# Side-chain chemistry of a minibinder for ribonuclease T2

A binder for this site on ribonuclease T2, an RNA-cleaving enzyme from the Dikarya fungi, faces a mixed chemical problem. Aromatic rings lie among histidines and charged groups, bordered by loops with exposed backbone. Covering the rings calls for nonpolar surface, yet each polar group that loses its water needs a new partner. The binding effects and structures described here are inferred by computation, not observed in experiments.

Target sequence, possibly one domain of the protein: MRSTLLAAIAAAVTTVHASTLYDISNENHTCVLDPAYLSCSASANPDNVDTCCVETFGGLVLLTQFWNVYADKEIPKNTWTLHGLWPDFCNGSYTQYCDLDRQYDPVPSPNTTNGLPNGTVVPPYTGPNIGTFLEPFGKHDLLAWMEKYWLAQFGPNADFWGHEFSKHATCYSTFDVPCYGPEYVQHQEVVDFFETTIGYYKKYPTWEWLAKHSILPSNSTGYSRVELENALAAEHGAVPYVGCSGPRYNETEAGKSENSTDSGRTVLSEVWYYMHVYGRPQGQRYVPVDQTTRSGCTNATGGVWYYTPTATDDHYDL

Starting binder, 65 residues: MSEKEEFEERMSKFAEEKARLDPRDDFDFDELLKKYGLTPKEYEKVIADPELFHKFFMIYIGYFL

Predicted complex (target, then binder):
Amino acid sequence: MRSTLLAAIAAAVTTVHASTLYDISNENHTCVLDPAYLSCSASANPDNVDTCCVETFGGLVLLTQFWNVYADKEIPKNTWTLHGLWPDFCNGSYTQYCDLDRQYDPVPSPNTTNGLPNGTVVPPYTGPNIGTFLEPFGKHDLLAWMEKYWLAQFGPNADFWGHEFSKHATCYSTFDVPCYGPEYVQHQEVVDFFETTIGYYKKYPTWEWLAKHSILPSNSTGYSRVELENALAAEHGAVPYVGCSGPRYNETEAGKSENSTDSGRTVLSEVWYYMHVYGRPQGQRYVPVDQTTRSGCTNATGGVWYYTPTATDDHYDL
Amino acid sequence: MSEKEEFEERMSKFAEEKARLDPRDDFDFDELLKKYGLTPKEYEKVIADPELFHKFFMIYIGYFL
Repeated sequence: MRSTLLAAIAAAVTTVHASTLYDISNENHTCVLDPAYLSCSASANPDNVDTCCVETFGGLVLLTQFWNVYADKEIPKNTWTLHGLWPDFCNGSYTQYCDLDRQYDPVPSPNTTNGLPNGTVVPPYTGPNIGTFLEPFGKHDLLAWMEKYWLAQFGPNADFWGHEFSKHATCYSTFDVPCYGPEYVQHQEVVDFFETTIGYYKKYPTWEWLAKHSILPSNSTGYSRVELENALAAEHGAVPYVGCSGPRYNETEAGKSENSTDSGRTVLSEVWYYMHVYGRPQGQRYVPVDQTTRSGCTNATGGVWYYTPTATDDHYDL
Repeated sequence: MSEKEEFEERMSKFAEEKARLDPRDDFDFDELLKKYGLTPKEYEKVIADPELFHKFFMIYIGYFL
């Protein structure tokens, strides 16, 4: 009887370890007992810390937001909406889909884990959408909030949440399933990631910050990249990535020739706030850091267009 | 297919491929336009009109990242 029980325990432990970023146990990880070292610091060395308690895989954390001008659903007024919370490597490079056992994205992008044709295939998810994982936890108010502020521009919001968790959250060491210990409840880390992400999002009222600096949505007035960067850096404490649609800006050639690929106009659509985190991202303690991604927004005077929202129905009927 | 419909198909395909390109990676924007038979002037016309911009690009911006 004892040998049969021990064999069953050993098999369960082996299965749990197959999906982690590091070789960690499913014992308790009581993070209050350890120093909450800053991610991307010399002390955040995966060989010397509990990687469930100090983020060491995706230590350059990005809170990302959209400016929505239209969608197939109601857009909240005067609001940049939530995109995600992303684990970059400390040098500004990234990876994706780090745990295919927790793949809930119905339309993976890219469709391989390294983005190359020869990479490991990311299989499309066909099960119940990720929003249904909140129900056993009684998080109905969380779900309602996410339906309002965590928008897919087109199609179901839950498909987008599945994308954000599967592509990005699986690349944090601190959201690995064994980190939750032997009392882990299925999808507990999904709820934890959503709540953690929203906690950061609420610290970044981008619309209000831009408005404070006299930067408002307009179809008749544009801005420069540096105006946007300076306004947001004054509030964040470091320079964010401001994301534009348009050619990569060439200041020398912008708008000077009808053959130029630089029109001097770029359209604002995203912001990414960069940070290092103390201990786990779940702890909500962070240090602002400068972006590692070159902005595609023009620095030409009046060249960045922060468009006003439009009616959504007209765009889908064309 | 009319000339308008052919242009809109090319612009839609360009926008979709561009939306999957991560700004943390480098890419050649001029070569991407050429791939879809688009000119800088055609692209500029679209981004200068908020309704055309929203028609082709806002659906795709960032949502694949």

Each mutant is built from, and compared with, the best design so far, called the reference. The first reference is the starting binder, and all mutations are in the binder.

1. Tyr43Arg presumably makes the binder far inferior to the reference. In helix 3, Tyr43 hydrogen-bonds to the backbone of target Gly246 and rests against Gly246 and Pro247. With arginine, the binder can no longer be placed reliably. A flat ring with a terminal hydroxyl probably suits this stretch of backbone and proline better than a flexible, charged chain does. The tyrosine stays.

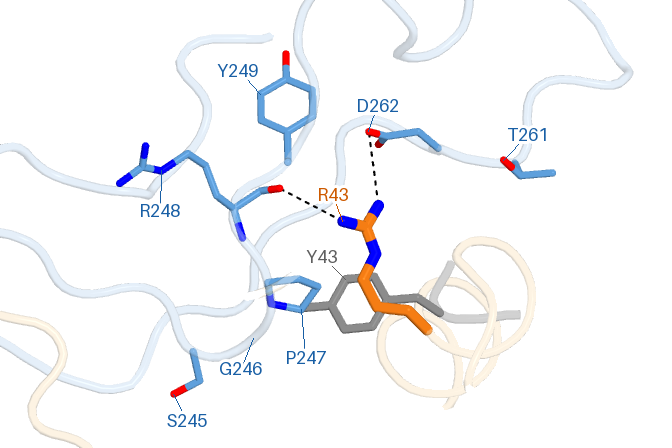
Tyr43Arg near target Gly246 and Pro247, with the old side chain in gray, the new one in orange and target residues in blue. These views use one predicted model apiece and draw its polar contacts as dashes; only those that persist from model to model count as bonds in the text.

2. With Lys18Ala/Asp25Lys/Ile59Glu installed, the design is expected to prove an inferior binder. Loop residue Asp25 packs against target Tyr94 and hydrogen-bonds to it, whereas Lys25 bonds through its backbone to target Arg248. Lys18 in helix 1 only grazes target Ser245 and Gly246, and alanine makes no lasting contact. Ile59 in helix 4 brushes target Tyr70, Gln153 and Phe154, while glutamate brushes only Phe154. Binder Asp22 picks up a hydrogen bond to Tyr94, apparently too little compensation. The charge reversal at 25 or the new charge beside aromatic rings at 59 could be costly, but the effects cannot be separated. None of the mutations is kept.

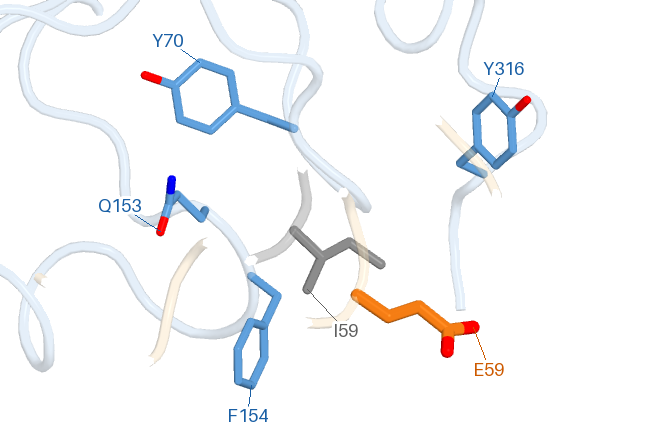
Ile59Glu with target Tyr70, Gln153 and Phe154.

3. According to the structural model, Asp25Phe/Phe29Leu/Gly62Trp decreases binding. In the reference, Asp25 bonds to target Tyr94, Phe29 in helix 2 lies against target Gly246 and Pro247, and the backbone of Gly62, in the binder's tail, bonds to target His83 and Glu270. The mutant has no dependable docking arrangement. Tryptophan may crowd a spot where glycine lets the backbone approach closely, although the other mutations also alter contacting residues. The reference stands.

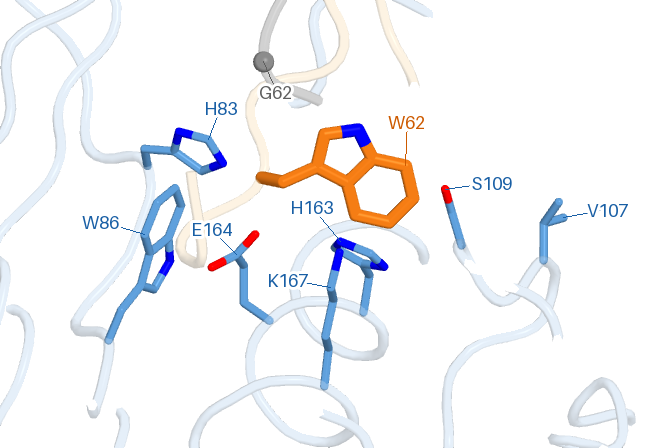
Gly62Trp, with the mutant laid onto the earlier design's pose, among target His83, Trp86, His163 and Lys167.

4. In the Phe27Glu/His54Phe/Gly62Phe mutant, the predicted interaction is greatly weakened. Loop residue Phe27 has no stable target contact to lose, while His54 in helix 4 sits against target Val69 and Tyr70. The new complex is too uncertain to interpret. This mutant shares a bulky residue at 62 with the previous one, which strengthens the suspicion of crowding without proving it. All three mutations are dropped.

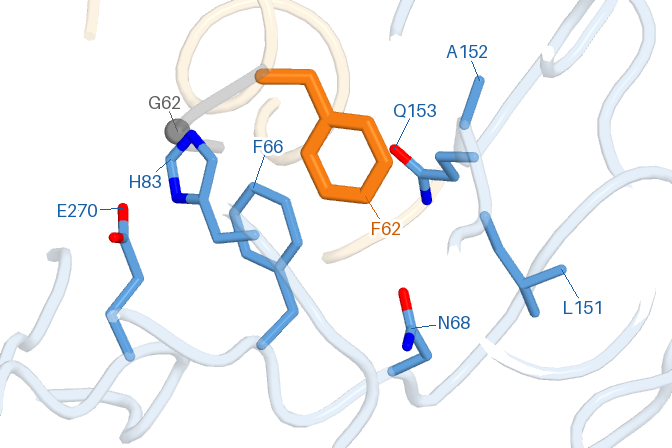
Gly62Phe with target Phe66, His83, Gln153 and Glu270.

5. After Lys55Glu, computed affinity holds about level. Neither side chain at this helix 4 position makes a persistent target contact, which probably explains why reversing the charge matters so little. The backbone of binder Leu65 gains a hydrogen bond to target Lys167, with no clear benefit. The reference keeps Lys55.

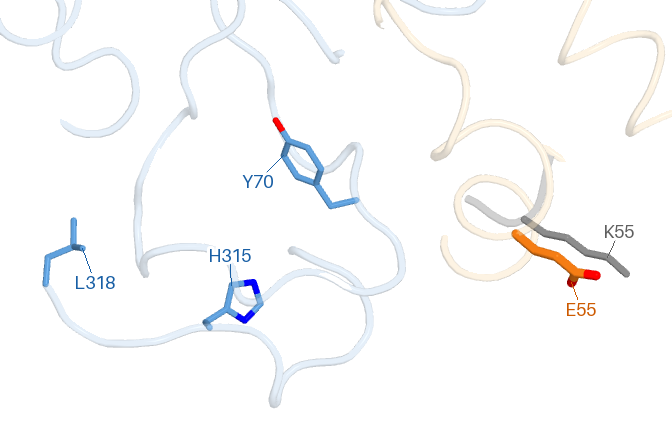
Lys55Glu with target Tyr70, His315 and Leu318.

6. The modelled effect of Asp22Tyr/Glu44Ala/Lys55Ile on binding is strongly detrimental. Loop residue Asp22 touches target Tyr94, Glu44 in helix 3 touches target Ser263, and Lys55 has no steady partner. The mutant finds no convincing position on the target. Extra bulk at 22 or a shortened side chain at 44 could be responsible, but no single cause can be assigned. The reference is unchanged.

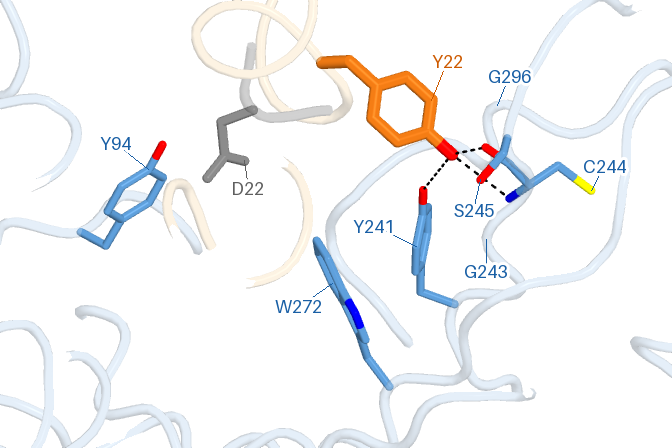
Asp22Tyr with target Tyr94, Tyr241 and Trp272.

7. Pro23Glu is predicted to make the binder inferior to the reference. Pro23 nestles against target Tyr241 and Trp272, whereas glutamate only skims target Tyr94. The binder shifts: its Arg24 loses a salt bridge to target Asp88 and contact with Trp86, and its Asp22 leaves Tyr94. New contacts from binder Ile47 to target Pro247 and binder His54 to target Asn68 do not make up the difference. Proline probably both offers nonpolar surface to the rings and stiffens the loop that presents Arg24. It is retained.

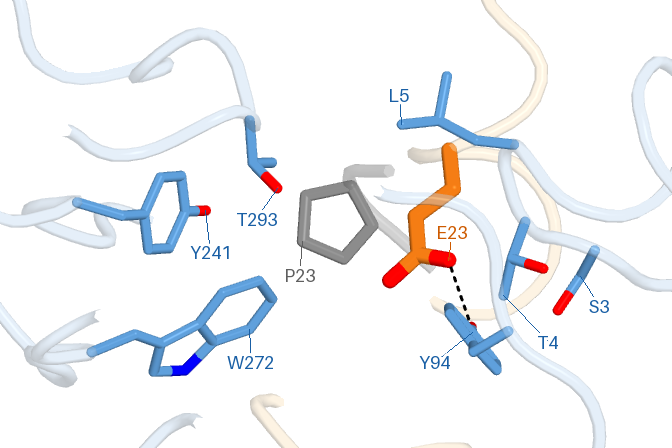
Pro23Glu with target Tyr94, Tyr241 and Trp272.

8. With Asp30Asn installed, the design is expected to be a roughly equivalent binder. This helix 2 position makes no regular target contact with or without its charge, so the target probably senses little difference. Binder Lys41 gains a contact with target Thr261, but the mutation is not carried forward.

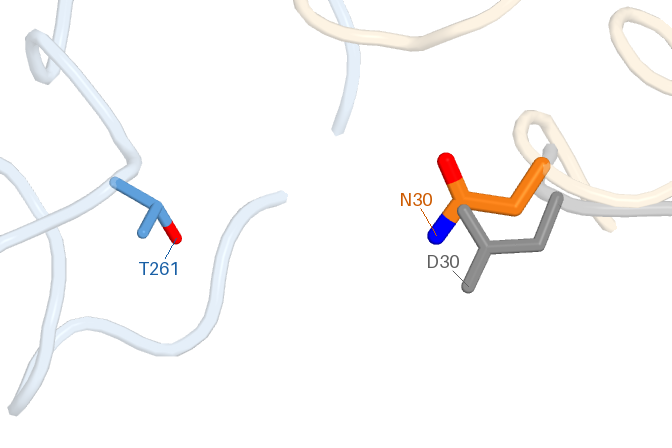
Asp30Asn with target Thr261.

9. According to the structural model, Tyr63Met increases binding. In the binder's tail, Tyr63 packs against target Gln153 and Phe160. Met63 instead lies against target Phe154, and its backbone hydrogen-bonds to Gln153. A slender, flexible thioether can adapt to an aromatic surface, and here it may also let the main chain settle into a better bonding position. This mutant becomes the reference.

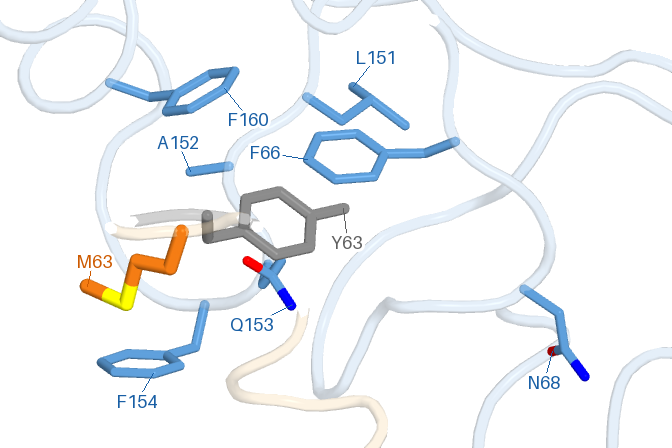
Tyr63Met with target Gln153, Phe154 and Phe160.

10. In the Pro50Trp mutant, the computed interaction is weakened. Pro50, early in helix 4, rests on target Tyr307. Tryptophan keeps that contact and adds target Val69 and Thr310, while binder Ala48 loses its contact with target Arg265. Touching more residues need not mean a better fit: the large ring may displace its neighbours, or proline may help shape the start of the helix. Pro50 stays.

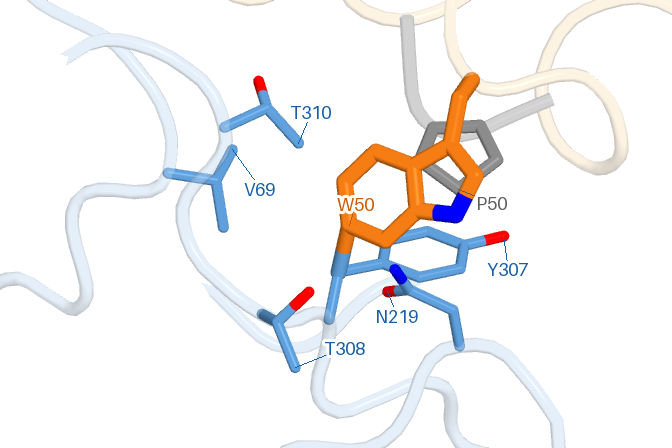
Pro50Trp with target Val69, Tyr307 and Thr310.

11. As a result of Arg24Lys, predicted affinity decreases. From its loop, Arg24 forms a salt bridge with target Asp88 and packs among Trp86, Tyr94, Trp272 and Thr293. Lysine keeps Tyr94 and Thr293 and bonds to the backbone of target Gly92, but loses the salt bridge and both tryptophans. Nearby, binder Asp22 loses its packing and Asp25 its hydrogen bond with Tyr94, and binder Pro23 leaves target Tyr241. Positive charge alone seems insufficient; arginine's flat guanidinium can pair with a carboxylate while lying against rings. Arg24 is retained.

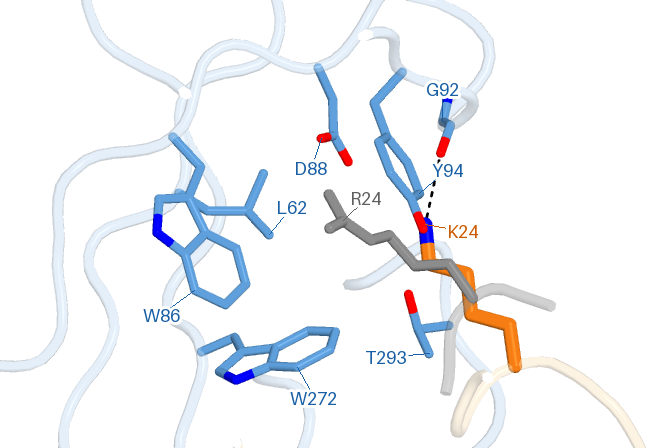
Arg24Lys with target Trp86, Asp88, Gly92, Tyr94 and Trp272.

12. The modelled effect of His54Tyr on binding is favorable. In the current reference, His54 bonds to the backbone of target Tyr70 and touches Thr310. Tyrosine keeps the Thr310 contact and bonds instead to the backbone of target Thr308, while binder Pro50 gains contact with target Asn219. Helix 4 may sit somewhat better, though exchanging one hydrogen bond for another does not by itself explain the gain. The mutant becomes the reference, carrying Tyr54 and Met63.

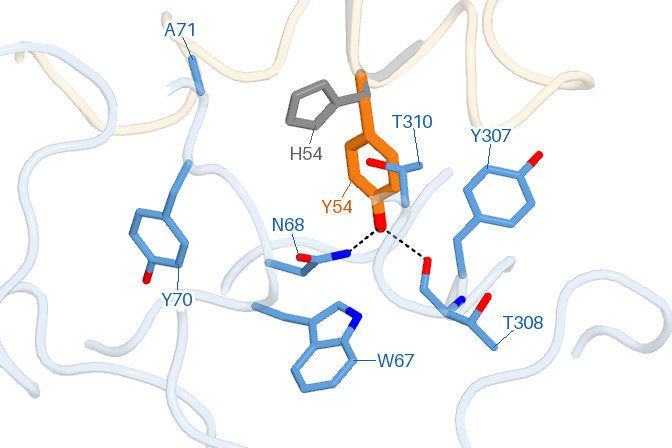
His54Tyr with target Tyr70, Thr308 and Thr310.

13. Tyr54Asn presumably leaves the binder on par with the reference. Asparagine gives up the contacts with target Thr308 and Thr310 and leans on target Tyr70, while binder Met63 gains packing against target Gln153. Because a small amide does about as well, neither the tyrosine ring nor its bond to Thr308 appears essential. With no clear gain, Tyr54 stays.

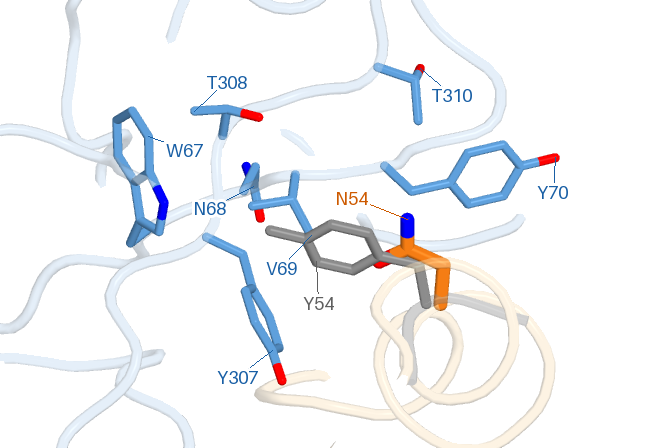
Tyr54Asn with target Tyr70, Thr308 and Thr310.

14. With Pro40Arg/Phe53Tyr/Ile59Gln installed, the design is expected to prove a superior binder. In helix 3, Pro40 touches target Thr261, whereas arginine forms a salt bridge with the adjacent Asp262. In helix 4, Tyr53 keeps phenylalanine's contacts with target Val267 and Tyr307 but loses Ser245. Ile59 packs against target Phe154, while glutamine only brushes it and Gln153. Helix 1 also engages the target's C-terminal stretch: binder Lys4 touches Tyr316, Glu8 hydrogen-bonds to it, and binder Phe7 meets target Leu318. Meanwhile, binder Tyr54 loses target Thr308 and Thr310, and binder Ile61 loses target Glu270. The salt bridge and broader interface plausibly outweigh these losses, but no one mutation can be credited. All three are kept.

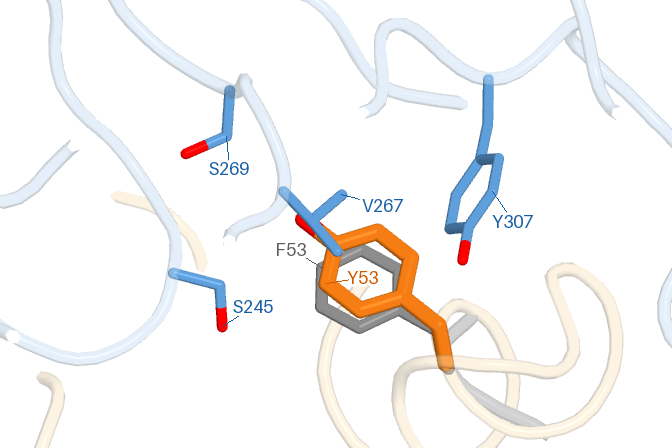
Phe53Tyr with target Ser245, Val267 and Tyr307.

The best design overall is Pro40Arg/Phe53Tyr/His54Tyr/Ile59Gln/Tyr63Met. It is predicted to bind far better than the starting binder, and its interface is modelled with confidence.

Final sequence: MSEKEEFEERMSKFAEEKARLDPRDDFDFDELLKKYGLTRKEYEKVIADPELYYKFFMQYIGMFL

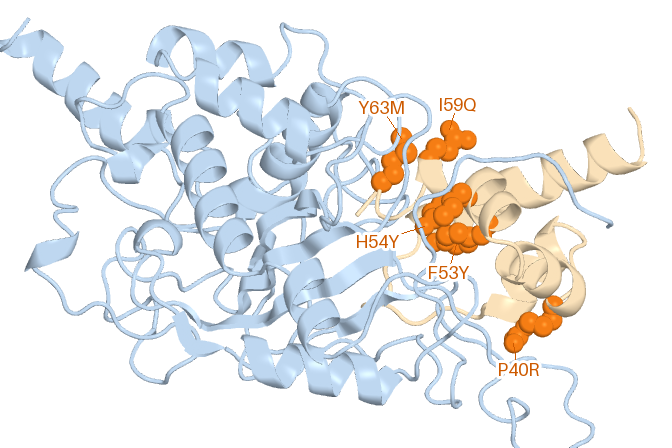
The whole final complex, with the target in pale blue, the binder in pale orange and side chains that differ from the start as orange spheres.

For this target, the predictions favor a binder loop with proline at 23 against target Tyr241 and Trp272, and arginine at 24 paired with target Asp88 among the aromatic rings. They favor tyrosine at 43 against target Gly246 and compact proline at 50 against target Tyr307. In the tail, flexible methionine at 63 is preferred to tyrosine, while the backbones of binder Gly62, Phe64 and Leu65 bond to target His83, Lys167 and the His163 and His168 pair, respectively. Position 54 accepts tyrosine or asparagine, and Arg40, Tyr53 and Gln59 are favored as a set.

The predictions disfavor glutamate at 23, lysine at 24, arginine at 43 and tryptophan at 50. Large rings at 62 are also suspect, although that evidence comes only from combined mutations. Charge changes at 30 and 55 make little predicted difference where those residues lack partners, but binder Lys55 pairs with target Asp314 in the final model, so its tolerance may not carry over to the broader interface.